A lone tryptophan on a strand, in a site that also offers leucines and acidic side chains, is the landmark of this target, the DUF302 domain-containing protein from Acetatifactor. The binder is a nanobody. Every structure and binding effect described here comes from a model, and none is an experimental result.

Target: MDRLAENQYKLDININQMKKVGFKFDHELEEYVYKFPVYKYNGIPLIFCKLGIDEDTKRIWFNVCDSNNILYSPYYYKEFGKNRIIPQIEKEILKVLNKLKATKVN

Starting nanobody: QVQLQESGGGLVQPGGSLRLSCAASGDISNILQMGWYRQSPGKQRELVATISRSGITRHVYSVKGRFTISRENAKNAWYLQMNSLKPEDTGVYYCHALLRTTGPSWGQGTQVTVSS

Backbone model:
């Protein structure tokens, strides 16, 4: 199964549209970001995705992090590739991409 | 694409200091955040510090007051000043950049060893 990667999707919306769908300005990154949970344990969100749009190309970038915005290491290292949580994370990211009506780049 | 090159690691006694450097090249205009992670023996890679494009810094609790992240925009470089080093700071330190286009990028790492 191919891993979901950044830059494979486009979403052509402007800042006003971003705000309407739930993007918020992230002061640390200085970018509009759509942040959503991708893994919960006992109802408590533990892992999040922060998703943004490249203004020039309209391509989507994202990162997977904990509640303190620290990168979730198992998502990014090959030695954790059989982690059962990763397919759940990617499923949730794909749900949000579909909800936002992002389109795949060929 | 961005290439990251670390330098400045080494062997130092407890209480000593080191300065790590990271130089970035390539498509650097896409960097949103810069930082340092470390990997201690037997542990997962963990955050040490970050600095945003606007200069907002964040340090993890275990290094606050001892480590300082900084940047030099003219050289597309960022630094980690490590003071009052402890044996538990021993590990491989990875330069890190969060890119708008592809997410995180990493250097190959530089070894820091703190021992008497």
């Amino acid at each position: 199964m191919d891993r979901l990667a950044e830059n494979q999707y486009k979403l052509d919306i402007n800042i006003n549209q971003m705000k309407k769908v739930g993007f918020k300005f992230d002061h640390e990154l200085e970018e509009y970001v759509y942040k959503f949970p991708v893994y919960k344990y006992n109802g408590i969100p533990l892992i999040f995705c922060k998703l943004g749009i490249d203004e020039d190309t309209k391509r989507i970038w994202f990162n997977v992090c904990d509640s303190n915005n620290i990168l979730y290491s198992p998502y990014y290292y090959k030695e954790f590739g059989k982690n059962r949580i990763i397919p759940q994370i990617e499923k949730e990211i794909l749900k949000v991409l579909n909800k936002l009506k992002a389109t795949k780049v060929n | 694409q961005v290439q990251l090159q670390e330098s400045g690691g080494g062997l130092v006694q407890p209480g000593g200091s080191l300065r790590l450097s990271c130089a970035a090249s390539g498509d650097i205009s896409n960097i949103l955040q810069m930082g340092w992670y470390r990997q201690s023996p037997g542990k997962q890679r963990e955050l040490v510090a970050t600095i945003s494009r606007s200069g907002i810094t964040r340090h993890v609790y275990s290094v606050k007051g001892r480590f300082t992240i900084s940047r030099e925009n003219a050289k597309n470089a960022w630094y980690l000043q490590m003071n009052s080093l402890k044996p538990e700071d021993t590990g491989v330190y990875y330069c890190h950049a969060l890119l708008r286009t592809t997410g995180p990028s990493w250097g190959q790492g530089t070894q820091v060893t703190v021992s008497s």

Residues are numbered sequentially along each chain, not by an antibody scheme. All swaps are made in the nanobody, on the parent sequence, meaning the best design so far.

## Variant 1: position 53

What does Arg53 to Asn do in CDR2?

Prediction: It is expected to hurt. The swap removes a long, positive side chain, but neither version can be placed reliably on the target, so contacts offer no explanation.

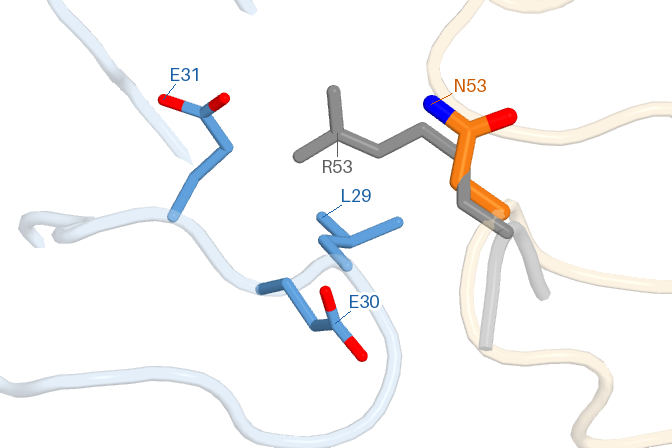
Arg53 to Asn, with the old side chain gray, the new one orange, and target Leu29, Glu30 and Glu31 blue. Each close-up shows one of several predicted models, with close polar atoms joined by dashes; the description keeps to bonds found in a majority of the models.

## Variant 2: position 32

How does CDR1 respond to Leu32 to Phe?

Prediction: The aromatic ring is expected to hurt. The binding geometry stays uncertain, leaving the cause unknown, and Leu32 remains.

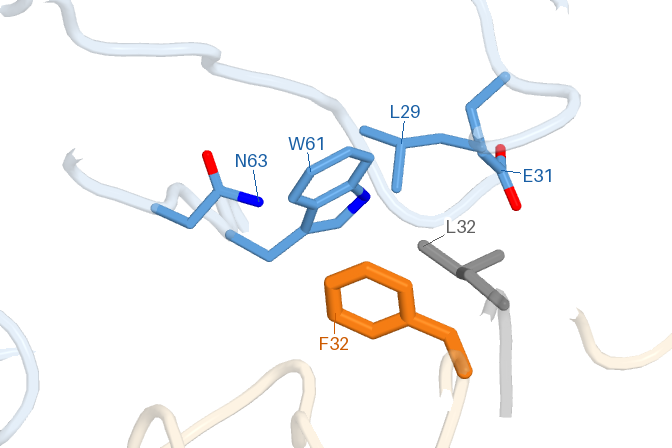
Leu32 to Phe, with target Leu29, Glu31, Trp61 and Asn63.

## Variant 3: position 53

What about Arg53 to Lys?

Prediction: Little change is expected, and arginine stays. Since asparagine fares worse, length or positive charge may matter here, though there is still no trustworthy complex to check.

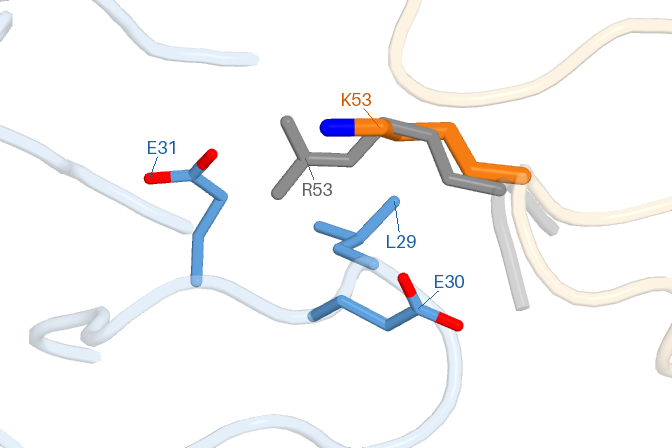
Arg53 to Lys, with target Leu29, Glu30 and Glu31.

## Variant 4: position 98

What follows from Leu98 to Met in CDR3?

Prediction: This is expected to help greatly. The nanobody now takes a well-defined position, with Met98 against target Leu29, Asn63 and Leu71. Flexible, unbranched methionine may fit this largely nonpolar patch better than leucine. Met98 enters the parent sequence.

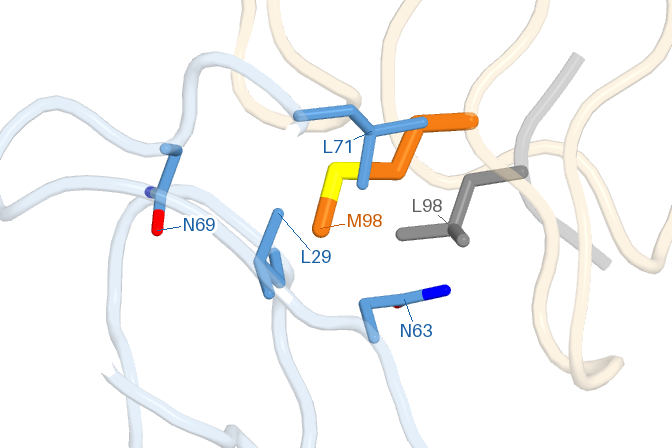
Leu98 to Met, with target Leu29, Asn63, Asn69 and Leu71.

## Variant 5: position 98

How does Met98 to Trp compare?

Prediction: Tryptophan is expected to hurt badly. The defined complex, with methionine against the target's leucines, gives way to an uncertain one. A rigid double ring is probably too bulky here, and Met98 stays.

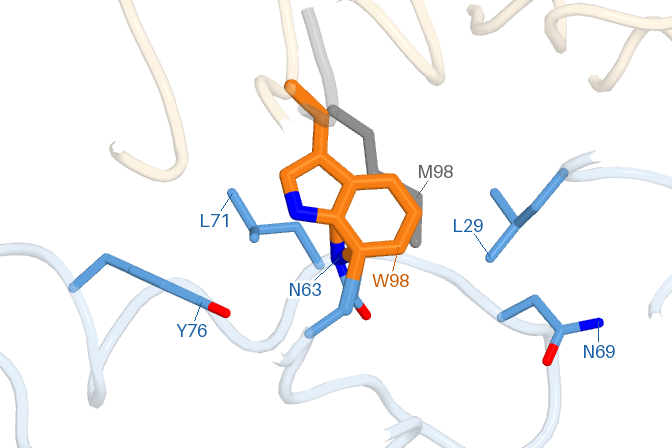
Met98 to Trp, with target Leu29, Asn63, Leu71 and Tyr76.

## Variant 6: positions 58 and 102

What if Arg58 to Ser accompanies Thr102 to Gly?

Prediction: Together they are expected to hurt severely, and neither is kept. In the parent sequence, Arg58 forms a salt bridge with target Glu28, while Thr102 rests on target Glu6 and Phe62. The variant has no reliable placement, and either swap could be responsible.

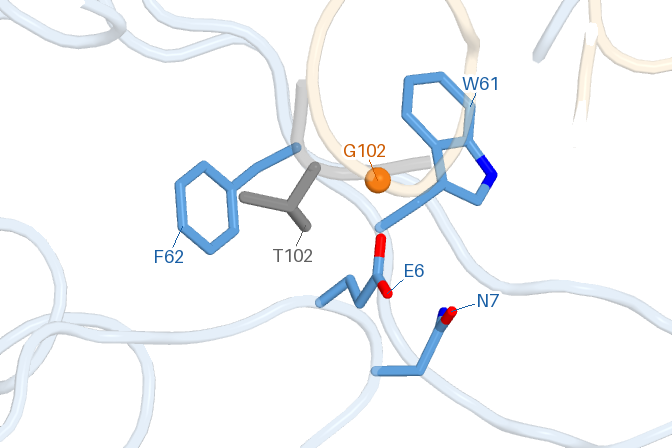
Thr102 to Gly, overlaid on the earlier design's pose, with target Glu6, Asn7, Trp61 and Phe62.

## Variant 7: position 100

What does Arg100 to Met do in CDR3?

Prediction: It is expected to hurt greatly. Arg100 pairs with target Glu31 and lies against target Trp61. Methionine leaves the complex uncertain, plausibly because it offers packing without the charge. Arginine stays.

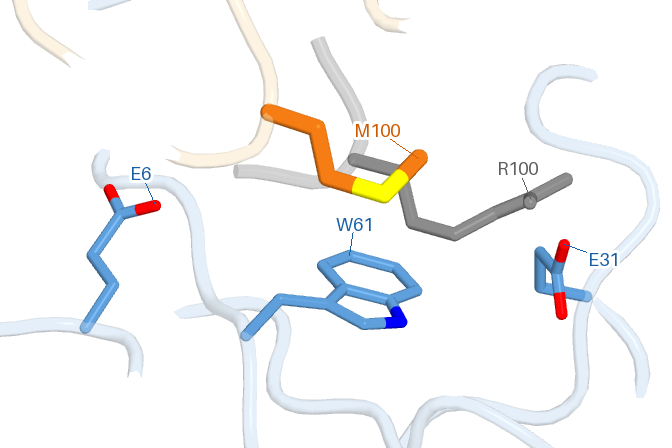
Arg100 to Met, with target Glu6, Glu31 and Trp61.

## Variant 8: position 104

How does Pro104 to Arg fare?

Prediction: This swap is expected to hurt badly. Pro104 sits against target Leu71 and Tyr76, whereas arginine yields no dependable arrangement. A compact ring that stiffens CDR3 probably suits these neighbours better than a long, charged chain. Proline stays.

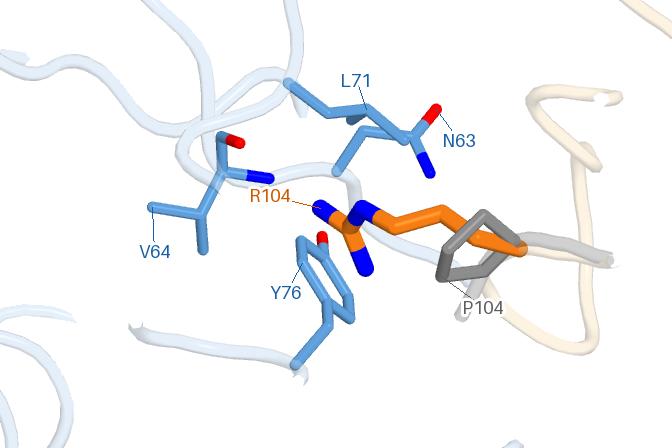
Pro104 to Arg, overlaid on the earlier design's pose, with target Asn63, Val64, Leu71 and Tyr76.

## Variant 9: position 52

What comes of Ser52 to Thr in CDR2?

Prediction: The added methyl group is expected to hurt. Threonine still touches target Glu28 but loses serine's hydrogen bond to its backbone. Binder Ser54 gains a hydrogen bond to target Glu30, yet binder Gln33 loses one to the backbone of target Asn69, and binder Arg53 stops packing against target Leu29 and Glu30. The extra bulk may shift the loop. Serine stays.

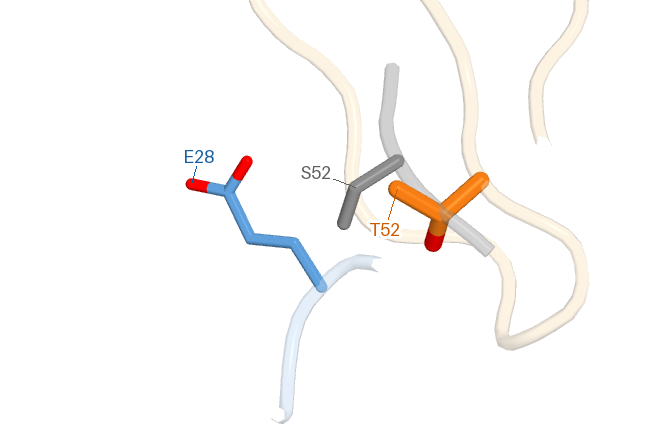
Ser52 to Thr, with target Glu28.

## Variant 10: positions 54 and 102

What happens with Ser54 to Thr plus Thr102 to Ile?

Prediction: The pair is expected to hurt severely and is dropped. Ser54 hydrogen-bonds to the backbone of target His27 and Glu28, and Thr102 meets target Glu6 and Phe62. With both enlarged, the placement becomes doubtful, and their effects cannot be separated.

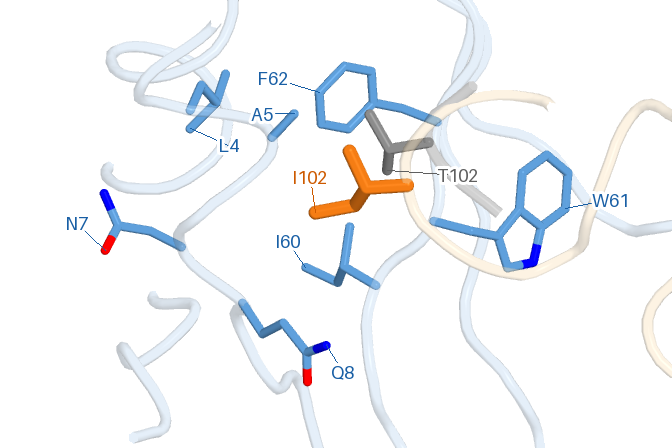
Thr102 to Ile, with target Ala5, Asn7, Trp61 and Phe62.

## Variant 11: position 102

What does Thr102 to Asn do?

Prediction: Asparagine is expected to help greatly and joins the parent sequence. Its packing moves from target Glu6 and Phe62 to target Ala5, while Gln44 in the binder framework gains contact with target Phe80. An amide may suit the nearby target backbone, but these contacts do not fully explain so large a gain.

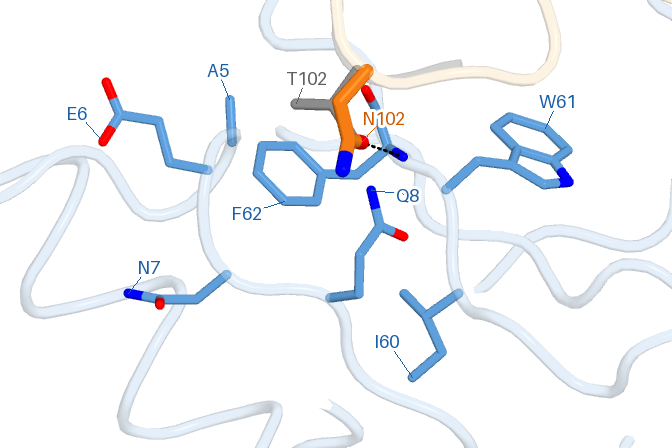
Thr102 to Asn, with target Ala5, Glu6, Asn7 and Phe62.

## Variant 12: position 54

What is the effect of Ser54 to Gly?

Prediction: It is expected to hurt badly. Glycine keeps the main-chain hydrogen bond with target Glu28, but loses serine's other bonds to the target backbone and its packing against target Glu28 and Glu30. Elsewhere, binder Gln33 loses its bond to target Asn69, and binder Arg58 and Arg100 stop packing against target Asn68 and Glu31, respectively. The wider interface seems to loosen in this background, and Ser54 stays.

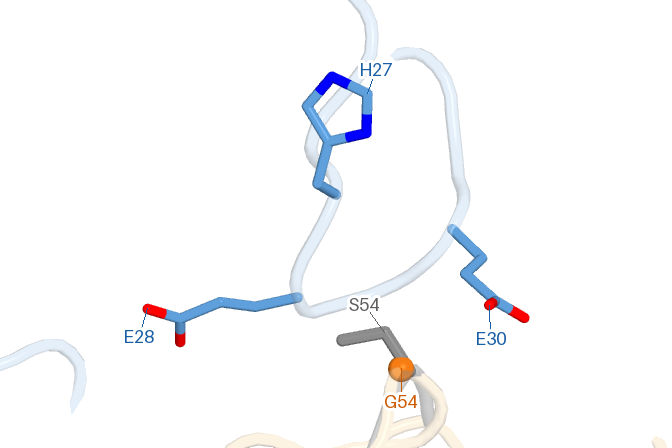
Ser54 to Gly, with target His27, Glu28 and Glu30.

## Variant 13: positions 100 and 103

How do Arg100 to Lys and Gly103 to Leu fare together?

Prediction: The combination is expected to help, and both enter the parent sequence. Lysine preserves the salt bridge to target Glu31 and the packing against target Trp61. Gly103 only grazes target Tyr76, whereas Leu103 rests on target Ala5. Binder Asn102 also gains a hydrogen bond to the backbone of target Asn7. CDR3 may sit more snugly, but neither swap can be credited alone.

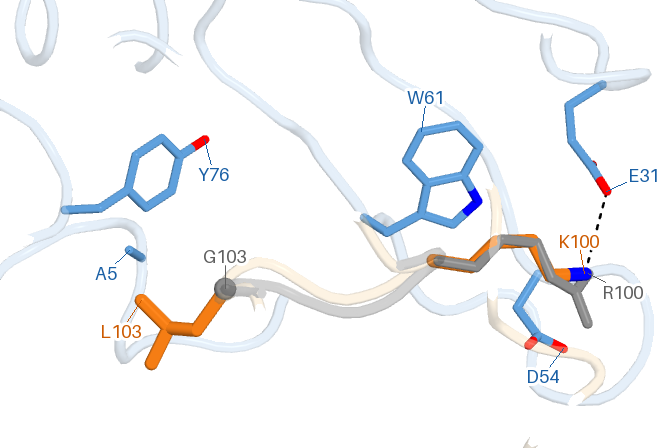
Arg100 to Lys and Gly103 to Leu, with target Ala5, Glu31, Trp61 and Tyr76.

## Variant 14: position 54

What does Ser54 to Gly do in this parent sequence?

Prediction: It is expected to make little difference, and serine stays. Glycine again keeps only the main-chain bond with target Glu28, but the loss elsewhere is limited to binder Arg53's bond to the backbone of target Leu29. The revised CDR3 may make the interface less dependent on Ser54.

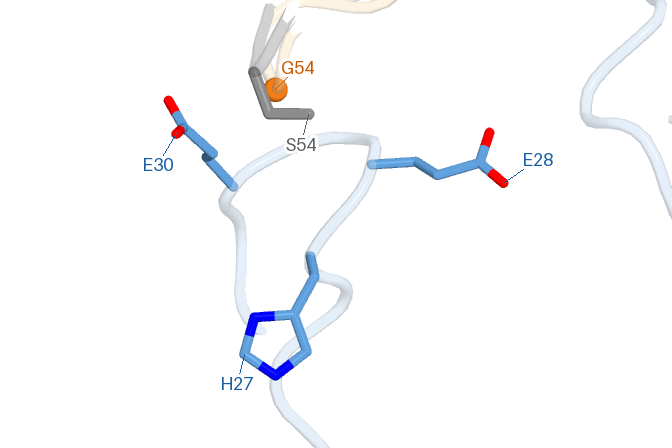
Ser54 to Gly, with target His27, Glu28 and Glu30.

## Variant 15: position 52

What follows from Ser52 to Arg?

Prediction: Arginine is expected to hurt greatly and is not kept. It gains a salt bridge with target Glu28 and a hydrogen bond to the backbone of target Asn68. However, binder positions 52 and 53 lose bonds to the backbone of target Glu28, and binder Ser54 loses its bond to target His27 and its packing against target Glu30. The new charge pair apparently cannot replace a closely fitted loop.

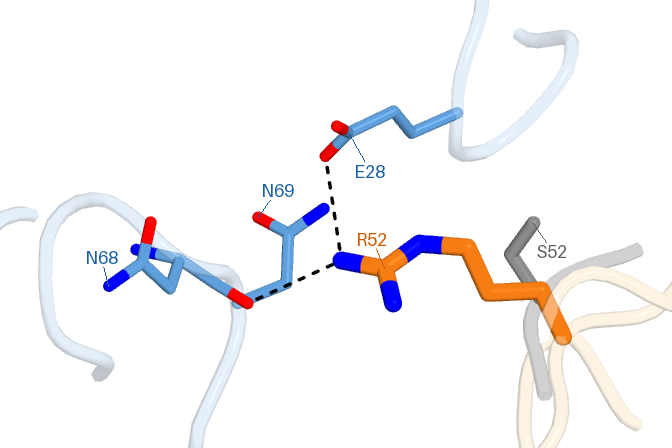
Ser52 to Arg, with target Glu28, Asn68 and Asn69.

## Variant 16: position 56

How does CDR2 respond to Ile56 to Trp?

Prediction: The swap is expected to hurt severely. Isoleucine leans on target Glu28, while tryptophan finds no lasting partner. Binder Ser52 and Arg53 lose their bonds to that glutamate's backbone, and Arg53 stops packing against target Glu30, suggesting that the large ring displaces the loop. Ile56 stays.

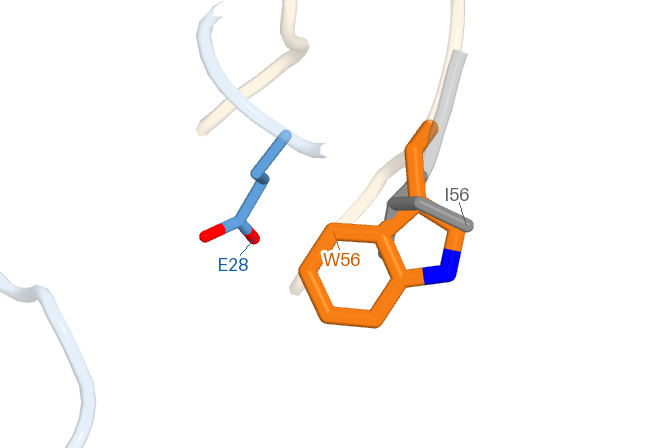
Ile56 to Trp, with target Glu28.

## Variant 17: position 52

What about Ser52 to Lys?

Prediction: Lysine is expected to hurt badly. It removes the hydroxyl that bonds to the backbone of target Glu28, and the complex becomes uncertain. As with threonine and arginine, there may be too little room.

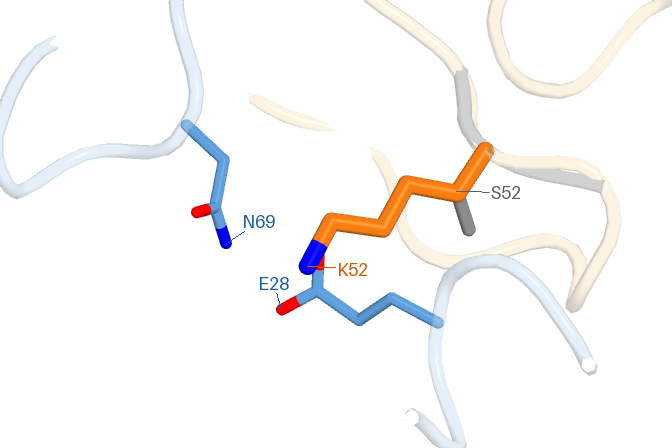
Ser52 to Lys, overlaid on the earlier design's pose, with target Glu28 and Asn69.

## What the predictions favor

The best design is variant 13, carrying Leu98 to Met, Arg100 to Lys, Thr102 to Asn and Gly103 to Leu. It has a confidently modelled interface and is predicted to bind far better than the start.

Final nanobody: QVQLQESGGGLVQPGGSLRLSCAASGDISNILQMGWYRQSPGKQRELVATISRSGITRHVYSVKGRFTISRENAKNAWYLQMNSLKPEDTGVYYCHAMLKTNLPSWGQGTQVTVSS

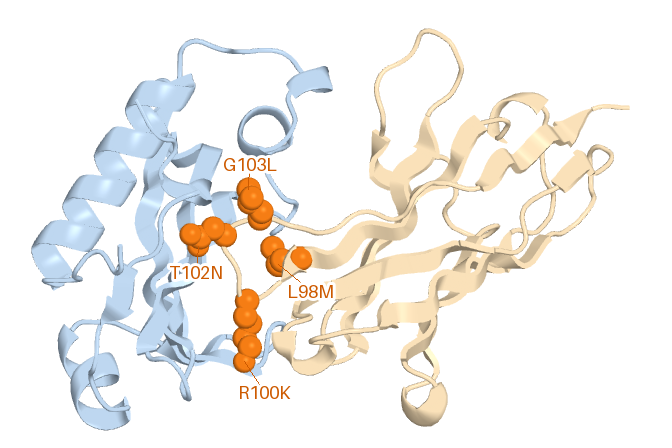
The final complex, with the target pale blue, the binder pale orange, and side chains that differ from the start as orange spheres.

In CDR3, the predictions favor flexible, nonpolar Met98 against target Asn63 and Leu71, and a long, positive side chain at 100 beside target Glu31 and Trp61. They also favor Asn102, which in the final model hydrogen-bonds to the backbone of target Ala5, Asn7 and Phe62. Binder Leu103 covers target Ala5, though its separate value is untested, and compact Pro104 meets target Leu71, Tyr76 and Tyr77.

In CDR2, they favor a close fit around target Glu28: small Ser52 and Ser54 for bonds to the target backbone, Ile56 for packing and Arg58 for a salt bridge. Binder Arg53 adds a charge pair with target Glu31. Other contacts come from positions never varied: binder His96 and Trp106 bond to target Tyr77, and binder Gln44 and Leu47 touch target Phe80 and Ile70, respectively.

The predictions argue against enlarging binder position 52, placing tryptophan at 56 or 98, removing the charge at 100, or putting arginine at 104. Glycine at 54 is a risk whose cost depends on the rest of the interface.